Mutations in a minibinder against a YtkA-like domain

The target is a YtkA-like domain-containing protein from Gemmatimonadota. Its site is a surface of beta strands and an adjoining loop, bearing charged, polar and aromatic side chains. The binder is a helical protein of 66 residues. All structures and binding effects described here are computed, not measured.

Target sequence: MSIRARGVLLACASGLVVMGADCGPPRRPEIRQGSKSYLFNITSDPIPPHAREPVIYTVTVRDRESGQPIETGEGRIFANTLEGARTYDGFTKAPAVGTYTAKLHFVAAGQWAIGIQFHSDSTKPLEKTEWMQDVLQERPGTP

Starting binder sequence: DENYTLEELREFAVEEFDDADEIFRPGMSAAEALAALRRFAARNGLGRSVMRRLRESVRRMRERRQ

The two are predicted to dock like this:
């Protein structure tokens, strides 16, 4: 910021409209979900998911009230179709703060209901959130 | 220390998991069903507290039946 308004940024004290904390847009697609006690930021690799290949989910969890990352949780990701296909995996704690990973295998393309069950520790009830995900057809040339 | 019935184990599993029908097979003893429930919870990353959650759930069930 080498513009003449540089002092204006520092003087934004009069504008605690520094609510512009949102000015760093995420460049990666992510899904935001929440439960009574938690906020979830979810991404996958690949995006979008494809049938019959591994899909790695990365989920960052924060306490809804404090905004603090949760390092101590246990949880899972699960998915199903109306036709009864299912896949699930338990969370593994990743090195990143408040971050967990899991791997799903979608046996069919189509629309899946995906959900997370999570609690911050064994003394808390499990909480659930769900969303819909289109899963693309299997890619050609895989064995 | 508690002897959980199959019905208690099934009710807990349905409360706990949307996909509970994958846990139990016809003809399981209560002991077999408990072991299956524990394995399923562990595979789903939820095994660390499953016995405490089961105990609490069954306590509530039994209090309702008085």

Each design mutates the best binder so far, called the working design, and is compared with it.

The first design is D18Q+R43E. Binder loop residue Asp18 forms a salt bridge with target Lys128 but lies near the like-charged Glu130, while Arg43, in helix 2, shares a backbone hydrogen bond with target Gly90. The variant behaves as an improved binder in prediction and becomes the working design. Gln18 hydrogen-bonds to target Arg76 and, through its backbone, Arg86; Glu43 only grazes Gly90. Relief of repulsion from Glu130 may help, although neither mutation can be credited alone.

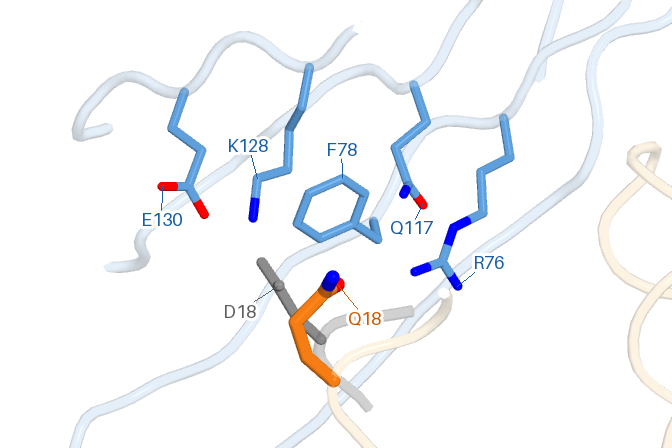
D18Q near target Arg76, Lys128 and Glu130, with the old side chain gray, the new one orange and target residues blue. Dashes in these pictures mark polar contacts in a single prediction; the text counts only contacts that most of the models share.

R52K alters a helix 3 arginine that hydrogen-bonds to the backbone of target Ser122 and rests against Thr123. Under R52K, predicted binding is essentially unaffected, and Arg52 stays. Lysine scarcely reaches either residue, suggesting that these contacts contribute little.

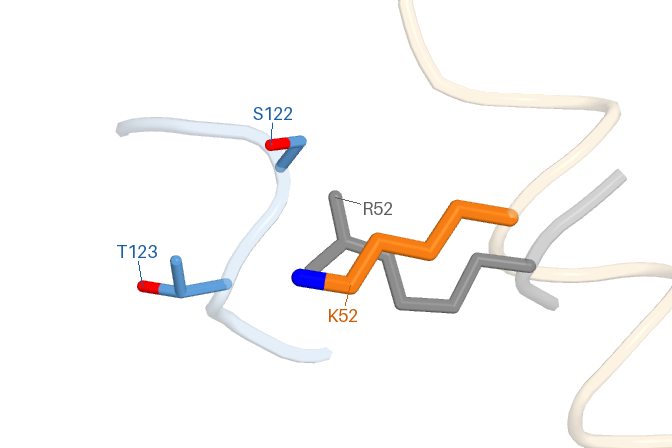
R52K with target Ser122 and Thr123.

Q18H+F40M replaces the glutamine bonded to target Arg76 and Arg86, and a helix 2 phenylalanine lying against target Tyr88. Predicted binding after these mutations is sharply reduced, and they are discarded. No reliable binding arrangement emerges. Either the loss of aromatic packing or the less flexible histidine could be responsible.

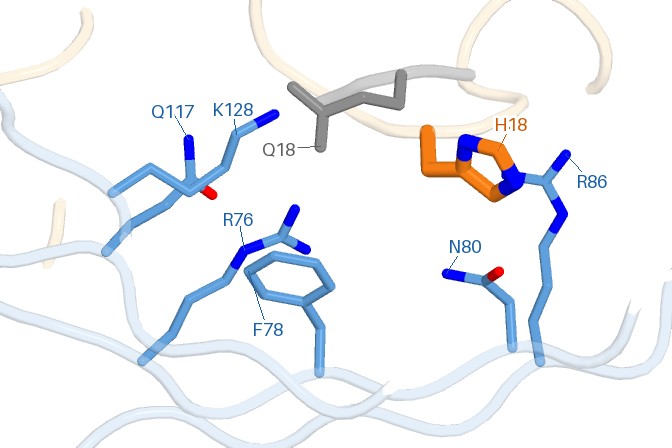
Q18H laid onto the earlier design's pose, with target Arg76, Asn80 and Arg86.

F40Y+S49T changes the same phenylalanine and a helix 3 serine that hydrogen-bonds to target Glu74 and touches Ser122. Modelled binding trails that of the working design by a wide margin, and the complex cannot be placed with confidence. The additions are small, a hydroxyl and a methyl, so at least one position may have little spare room.

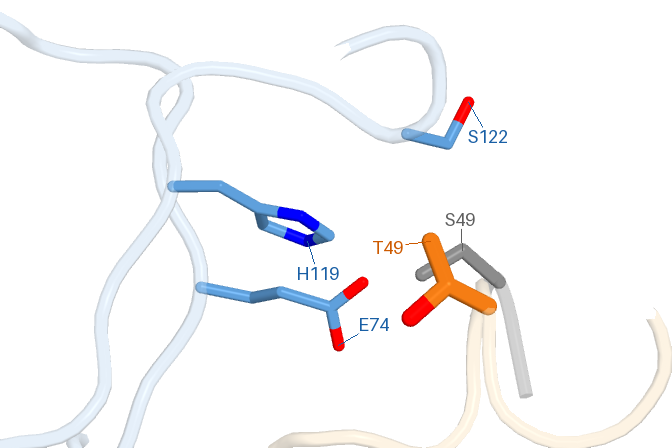
S49T with target Glu74, His119 and Ser122.

F17W+D19E involves two binder loop residues: Phe17 brushes target Arg76, and Asp19 packs and pairs with target Arg86. Next to the working design, the variant is predicted to bind worse, so it is dropped. Trp17 lies against Arg76 and bonds to it through the backbone, while Glu19 keeps the salt bridge without the packing. Binder Arg48 loses a backbone hydrogen bond to target Glu74. These mixed changes do not clearly explain the decline.

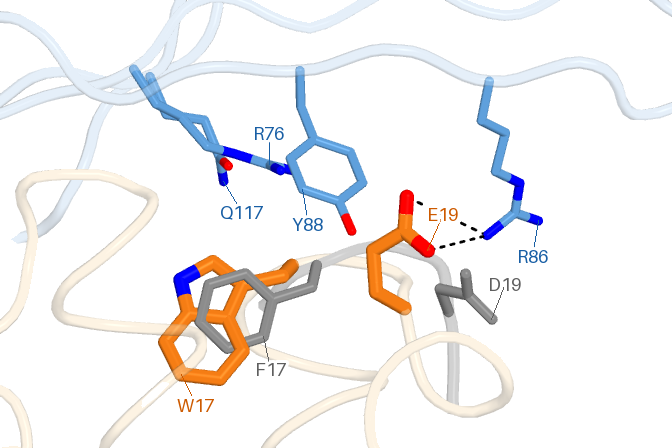
F17W+D19E with target Arg76, Arg86 and Tyr88.

L46Y changes a leucine in the loop between helices 2 and 3 that nestles against target Glu74, Gly75, Arg76 and Leu126. For predicted binding, L46Y is strongly detrimental, and Leu46 stays. The variant has no dependable pose, probably because this hollow suits a compact aliphatic group better than a long ring with a polar tip.

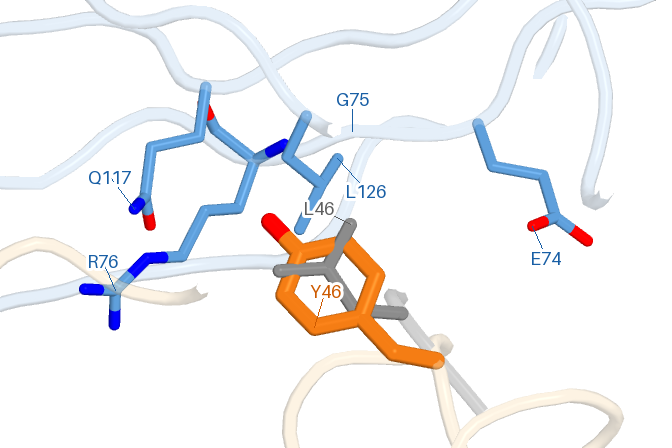
L46Y with target Glu74, Gly75, Arg76 and Leu126.

E16P+D19N alters Glu16 in helix 1, whose backbone hydrogen-bonds to target Gln117, and the aspartate paired with target Arg86. It behaves as a compromised binder in the model, with an uncertain placement, and is set aside. Proline could distort the helix end, and asparagine cannot form a salt bridge; the two effects are not separable.

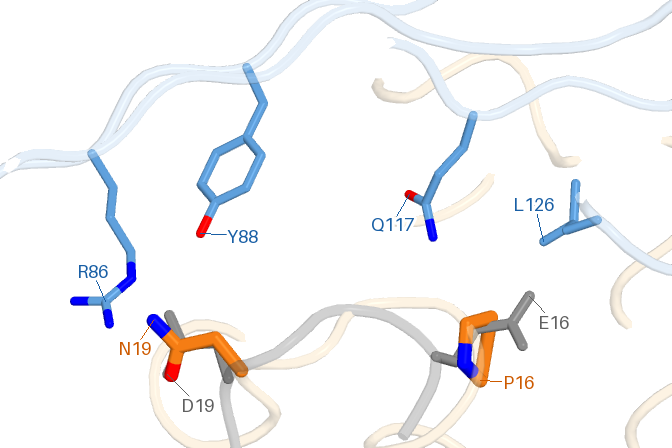
E16P+D19N with target Arg86 and Gln117.

Q18A trims the glutamine that bonds to target Arg76 and Arg86. Under Q18A, computed binding is worse, and Gln18 is retained. No pose is well supported. Alanine can still make backbone bonds, so the glutamine side chain itself appears useful.

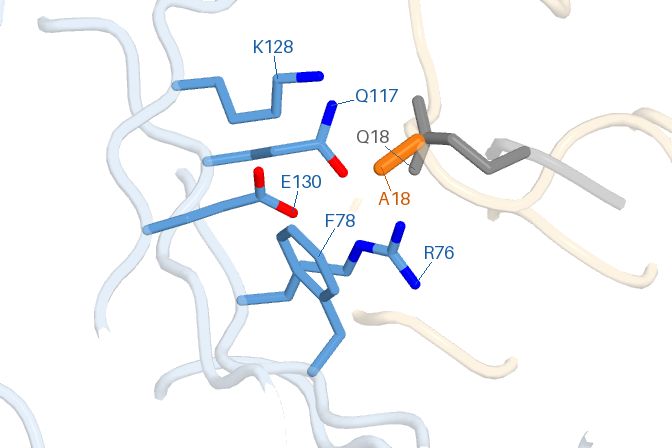
Q18A with target Arg76, Phe78 and Lys128.

N44Y+L46R replaces helix 2 residue Asn44, which hydrogen-bonds to target Arg76 and packs against it and Tyr88, together with the leucine beside target Gly75 and Leu126. Predicted binding after this pair is greatly reduced, and neither mutation is kept. The model finds no convincing complex. Both side chains grow, which may crowd the interface, and Arg46 would bring positive charge close to target Arg76.

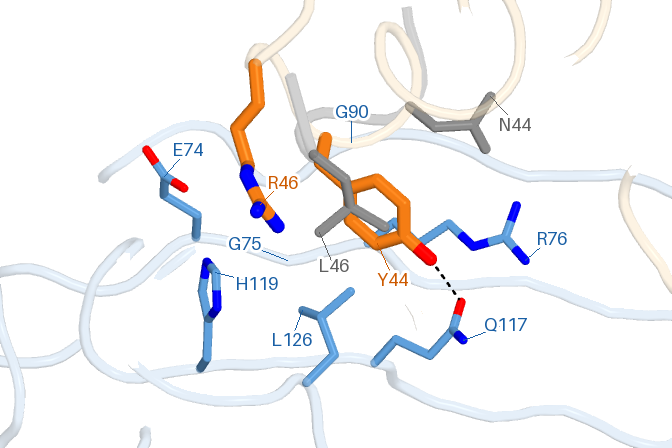
N44Y+L46R with target Glu74, Arg76 and Leu126.

S49A removes the binder hydroxyl that bonds to target Glu74. Predicted binding by this variant falls short of the working design's, so serine remains. Ala49 still touches target Ser122, but the hydrogen bond is gone, as is the backbone bond from binder Arg48 to Glu74. The hydroxyl probably helps anchor the start of helix 3.

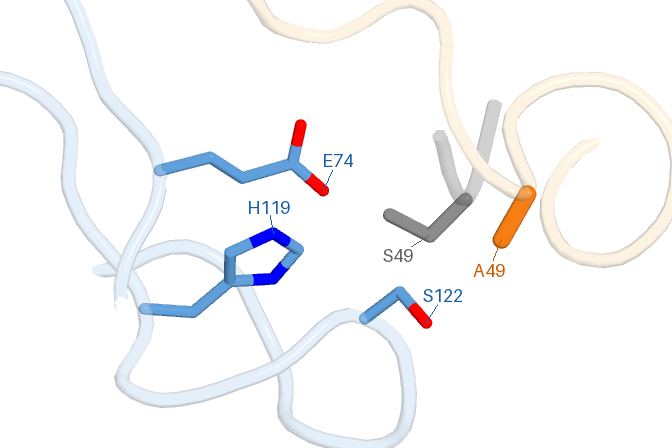
S49A with target Glu74, His119 and Ser122.

F17Y+F40H changes the binder phenylalanines that graze target Arg76 and pack against target Tyr88, respectively. Next to the working design, it is expected to bind far worse, and no trustworthy pose results. Methionine, tyrosine and histidine at position 40 all accompany large predicted losses. This suggests a preference for a nonpolar ring, although each comes with a second mutation.

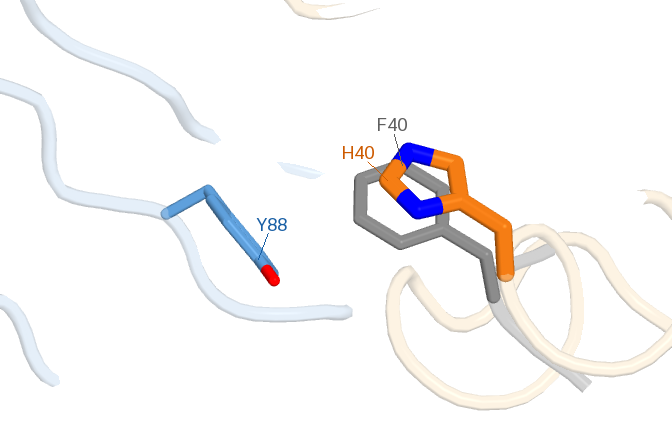
F40H with target Tyr88.

Q18E+N44W replaces both binder amides that hydrogen-bond to target Arg76. For modelled binding, the pair is highly detrimental and is rejected. The binder's position is unresolved. Tryptophan may be too bulky beside target Tyr88, and Glu18 restores negative charge at a position that began near target Glu130.

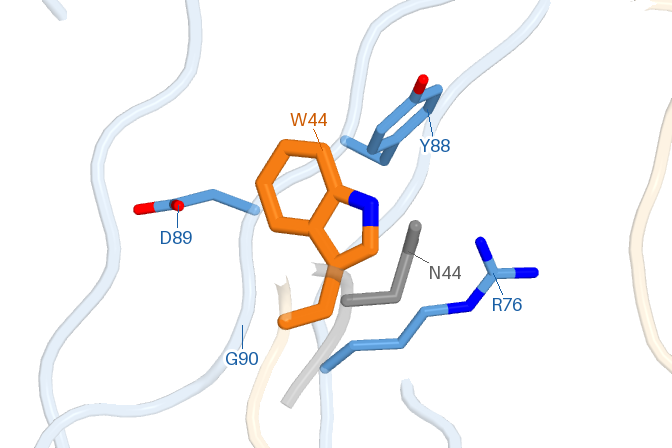
N44W laid onto the earlier design's pose, with target Arg76, Tyr88 and Gly90.

M61R changes a helix 3 methionine with no consistent target contact. The variant behaves in prediction as a binder about equivalent to the working design, which stays unchanged. Arg61 also makes no lasting contact, as fits a position outside the interface.

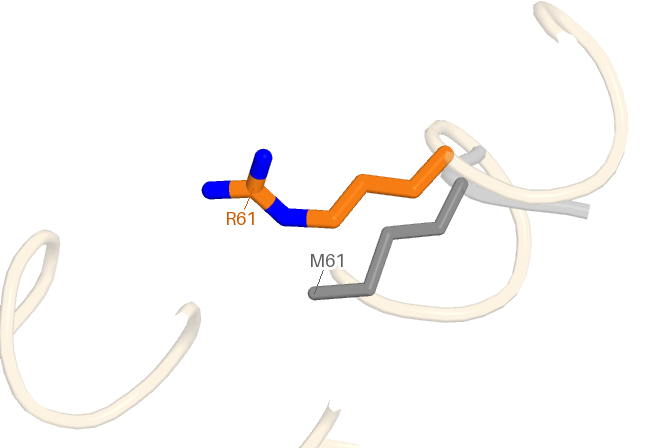
M61R, with no target residue close enough to be drawn.

D19K+N44V alters the aspartate paired with target Arg86 and the asparagine bonded to target Arg76. Under these mutations, predicted binding is much worse, and both are dropped. No credible arrangement is found. Lysine would face a like charge and valine has no side-chain hydrogen bonding, so either could contribute.

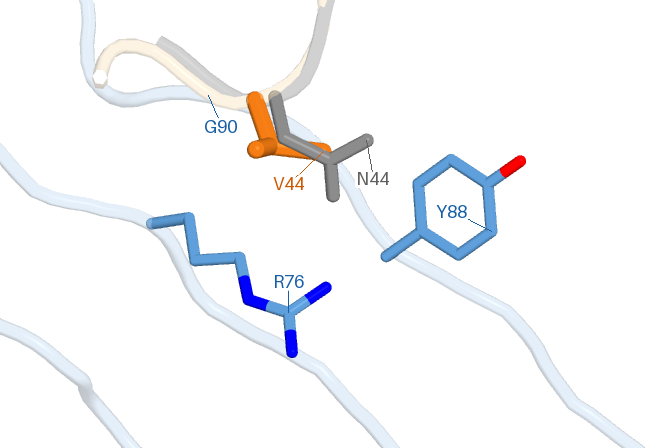
N44V laid onto the earlier design's pose, with target Arg76, Tyr88 and Gly90.

R53M changes a helix 3 arginine that pairs with target Glu74 in the starting complex but rests against target Leu126 in the working design. Predicted binding after R53M is improved, and this becomes the working design. Met53 only brushes Leu126. Binder Glu43 gains a backbone bond to target Gly90, while binder Leu46 and Arg48 lose some contacts. The contacts do not account for the gain, though an uncharged side chain may suit the neighboring leucine better.

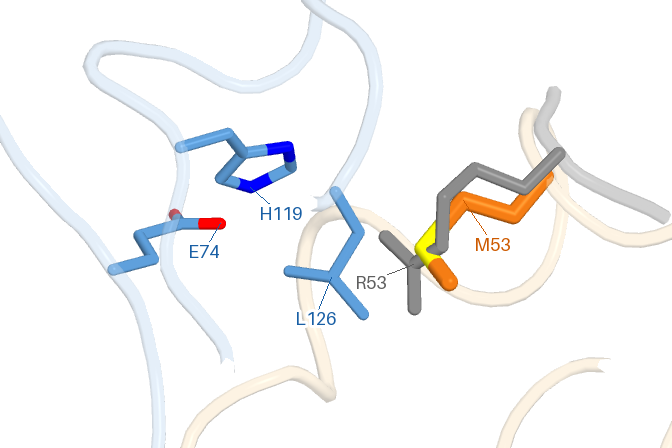
R53M with target Glu74, His119 and Leu126.

N44E puts an acid in place of the binder asparagine that contacts target Arg76 and Tyr88. Computed binding lags far behind that of the working design, and Asn44 stays. Although glutamate might be expected to pair with Arg76, no reliable complex forms; its length or its charge may be at fault.

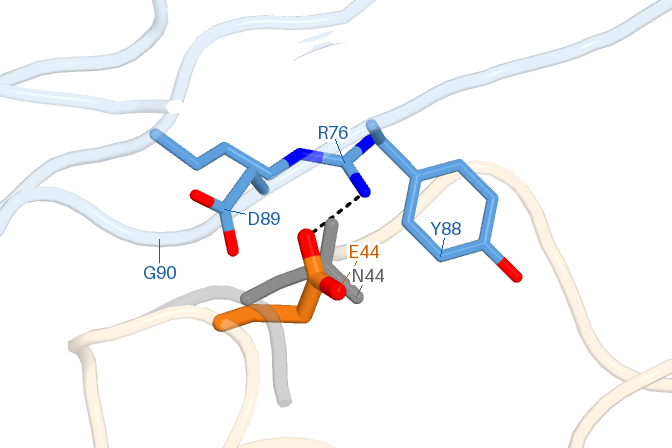
N44E with target Arg76, Tyr88 and Asp89.

N44D changes the same asparagine while preserving its size. Next to the working design, this variant is predicted to bind much worse, again without a secure pose, and is not kept. Size alone therefore cannot explain the preference. The position probably needs a neutral amide, which can donate hydrogen bonds and costs less to bury than a carboxylate.

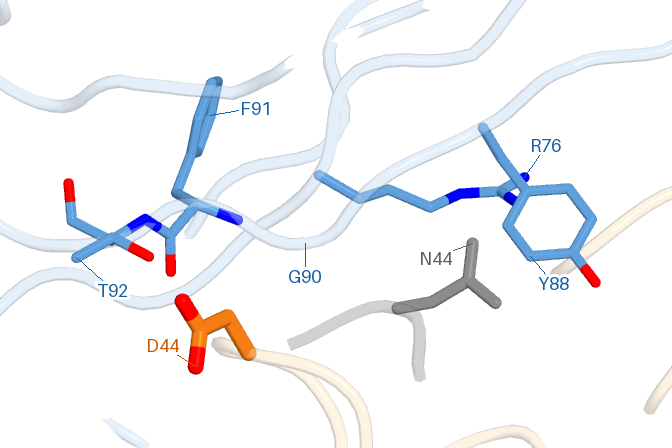
N44D laid onto the earlier design's pose, with target Arg76, Tyr88 and Gly90.

E22L changes a binder loop glutamate that lies against target Arg86. For predicted binding, E22L is beneficial and is carried forward. Leu22 keeps that contact and also reaches target Tyr88, likely extending the nonpolar packing around its ring.

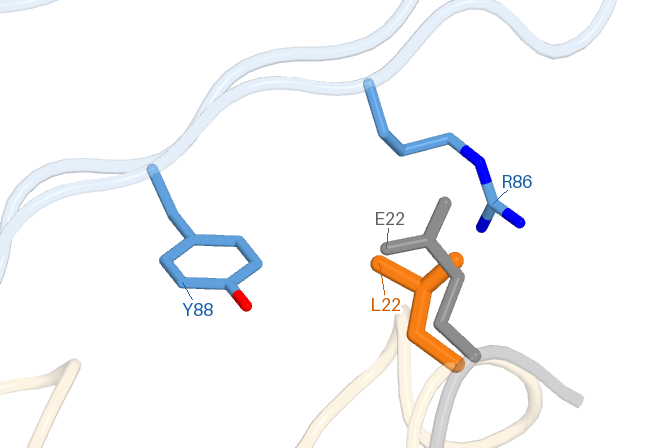
E22L with target Arg86 and Tyr88.

The best design overall is D18Q+E22L+R43E+R53M, predicted to bind far better than the starting binder, with a confidently modelled interface.

Final binder sequence: DENYTLEELREFAVEEFQDADLIFRPGMSAAEALAALRRFAAENGLGRSVMRMLRESVRRMRERRQ

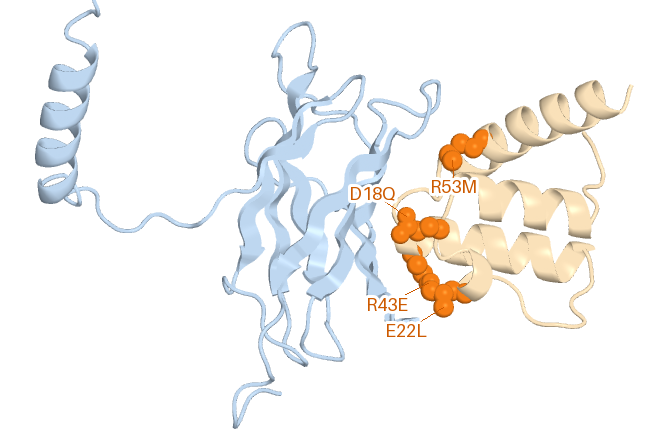
The whole final complex, with the target pale blue, the binder pale orange and side chains that differ from the start as orange spheres.

The predictions favor a close fit around target Arg76 and Tyr88, with a neutral asparagine at binder position 44, leucine at 22 and, less certainly, phenylalanine at 40. Toward target Glu74 and Leu126, they favor leucine at binder position 46, a small hydroxyl at 49 and methionine over arginine at 53. Binder position 18 suits glutamine, which in the final model packs against target Phe78 and hydrogen-bonds to Asn80, Lys128 and Glu130. Binder Asp19 and Asp21 supply salt bridges to target Arg76 and Arg86, respectively, although their individual contributions are untested. Positions 52 and 61 tolerate the substitutions tried.

The clearest changes to avoid are acids at binder position 44, tyrosine at 46 and alanine at 18 or 49. Paired mutations also caution against bulky residues at 44, arginine at 46, and replacing Phe40 or Asp19.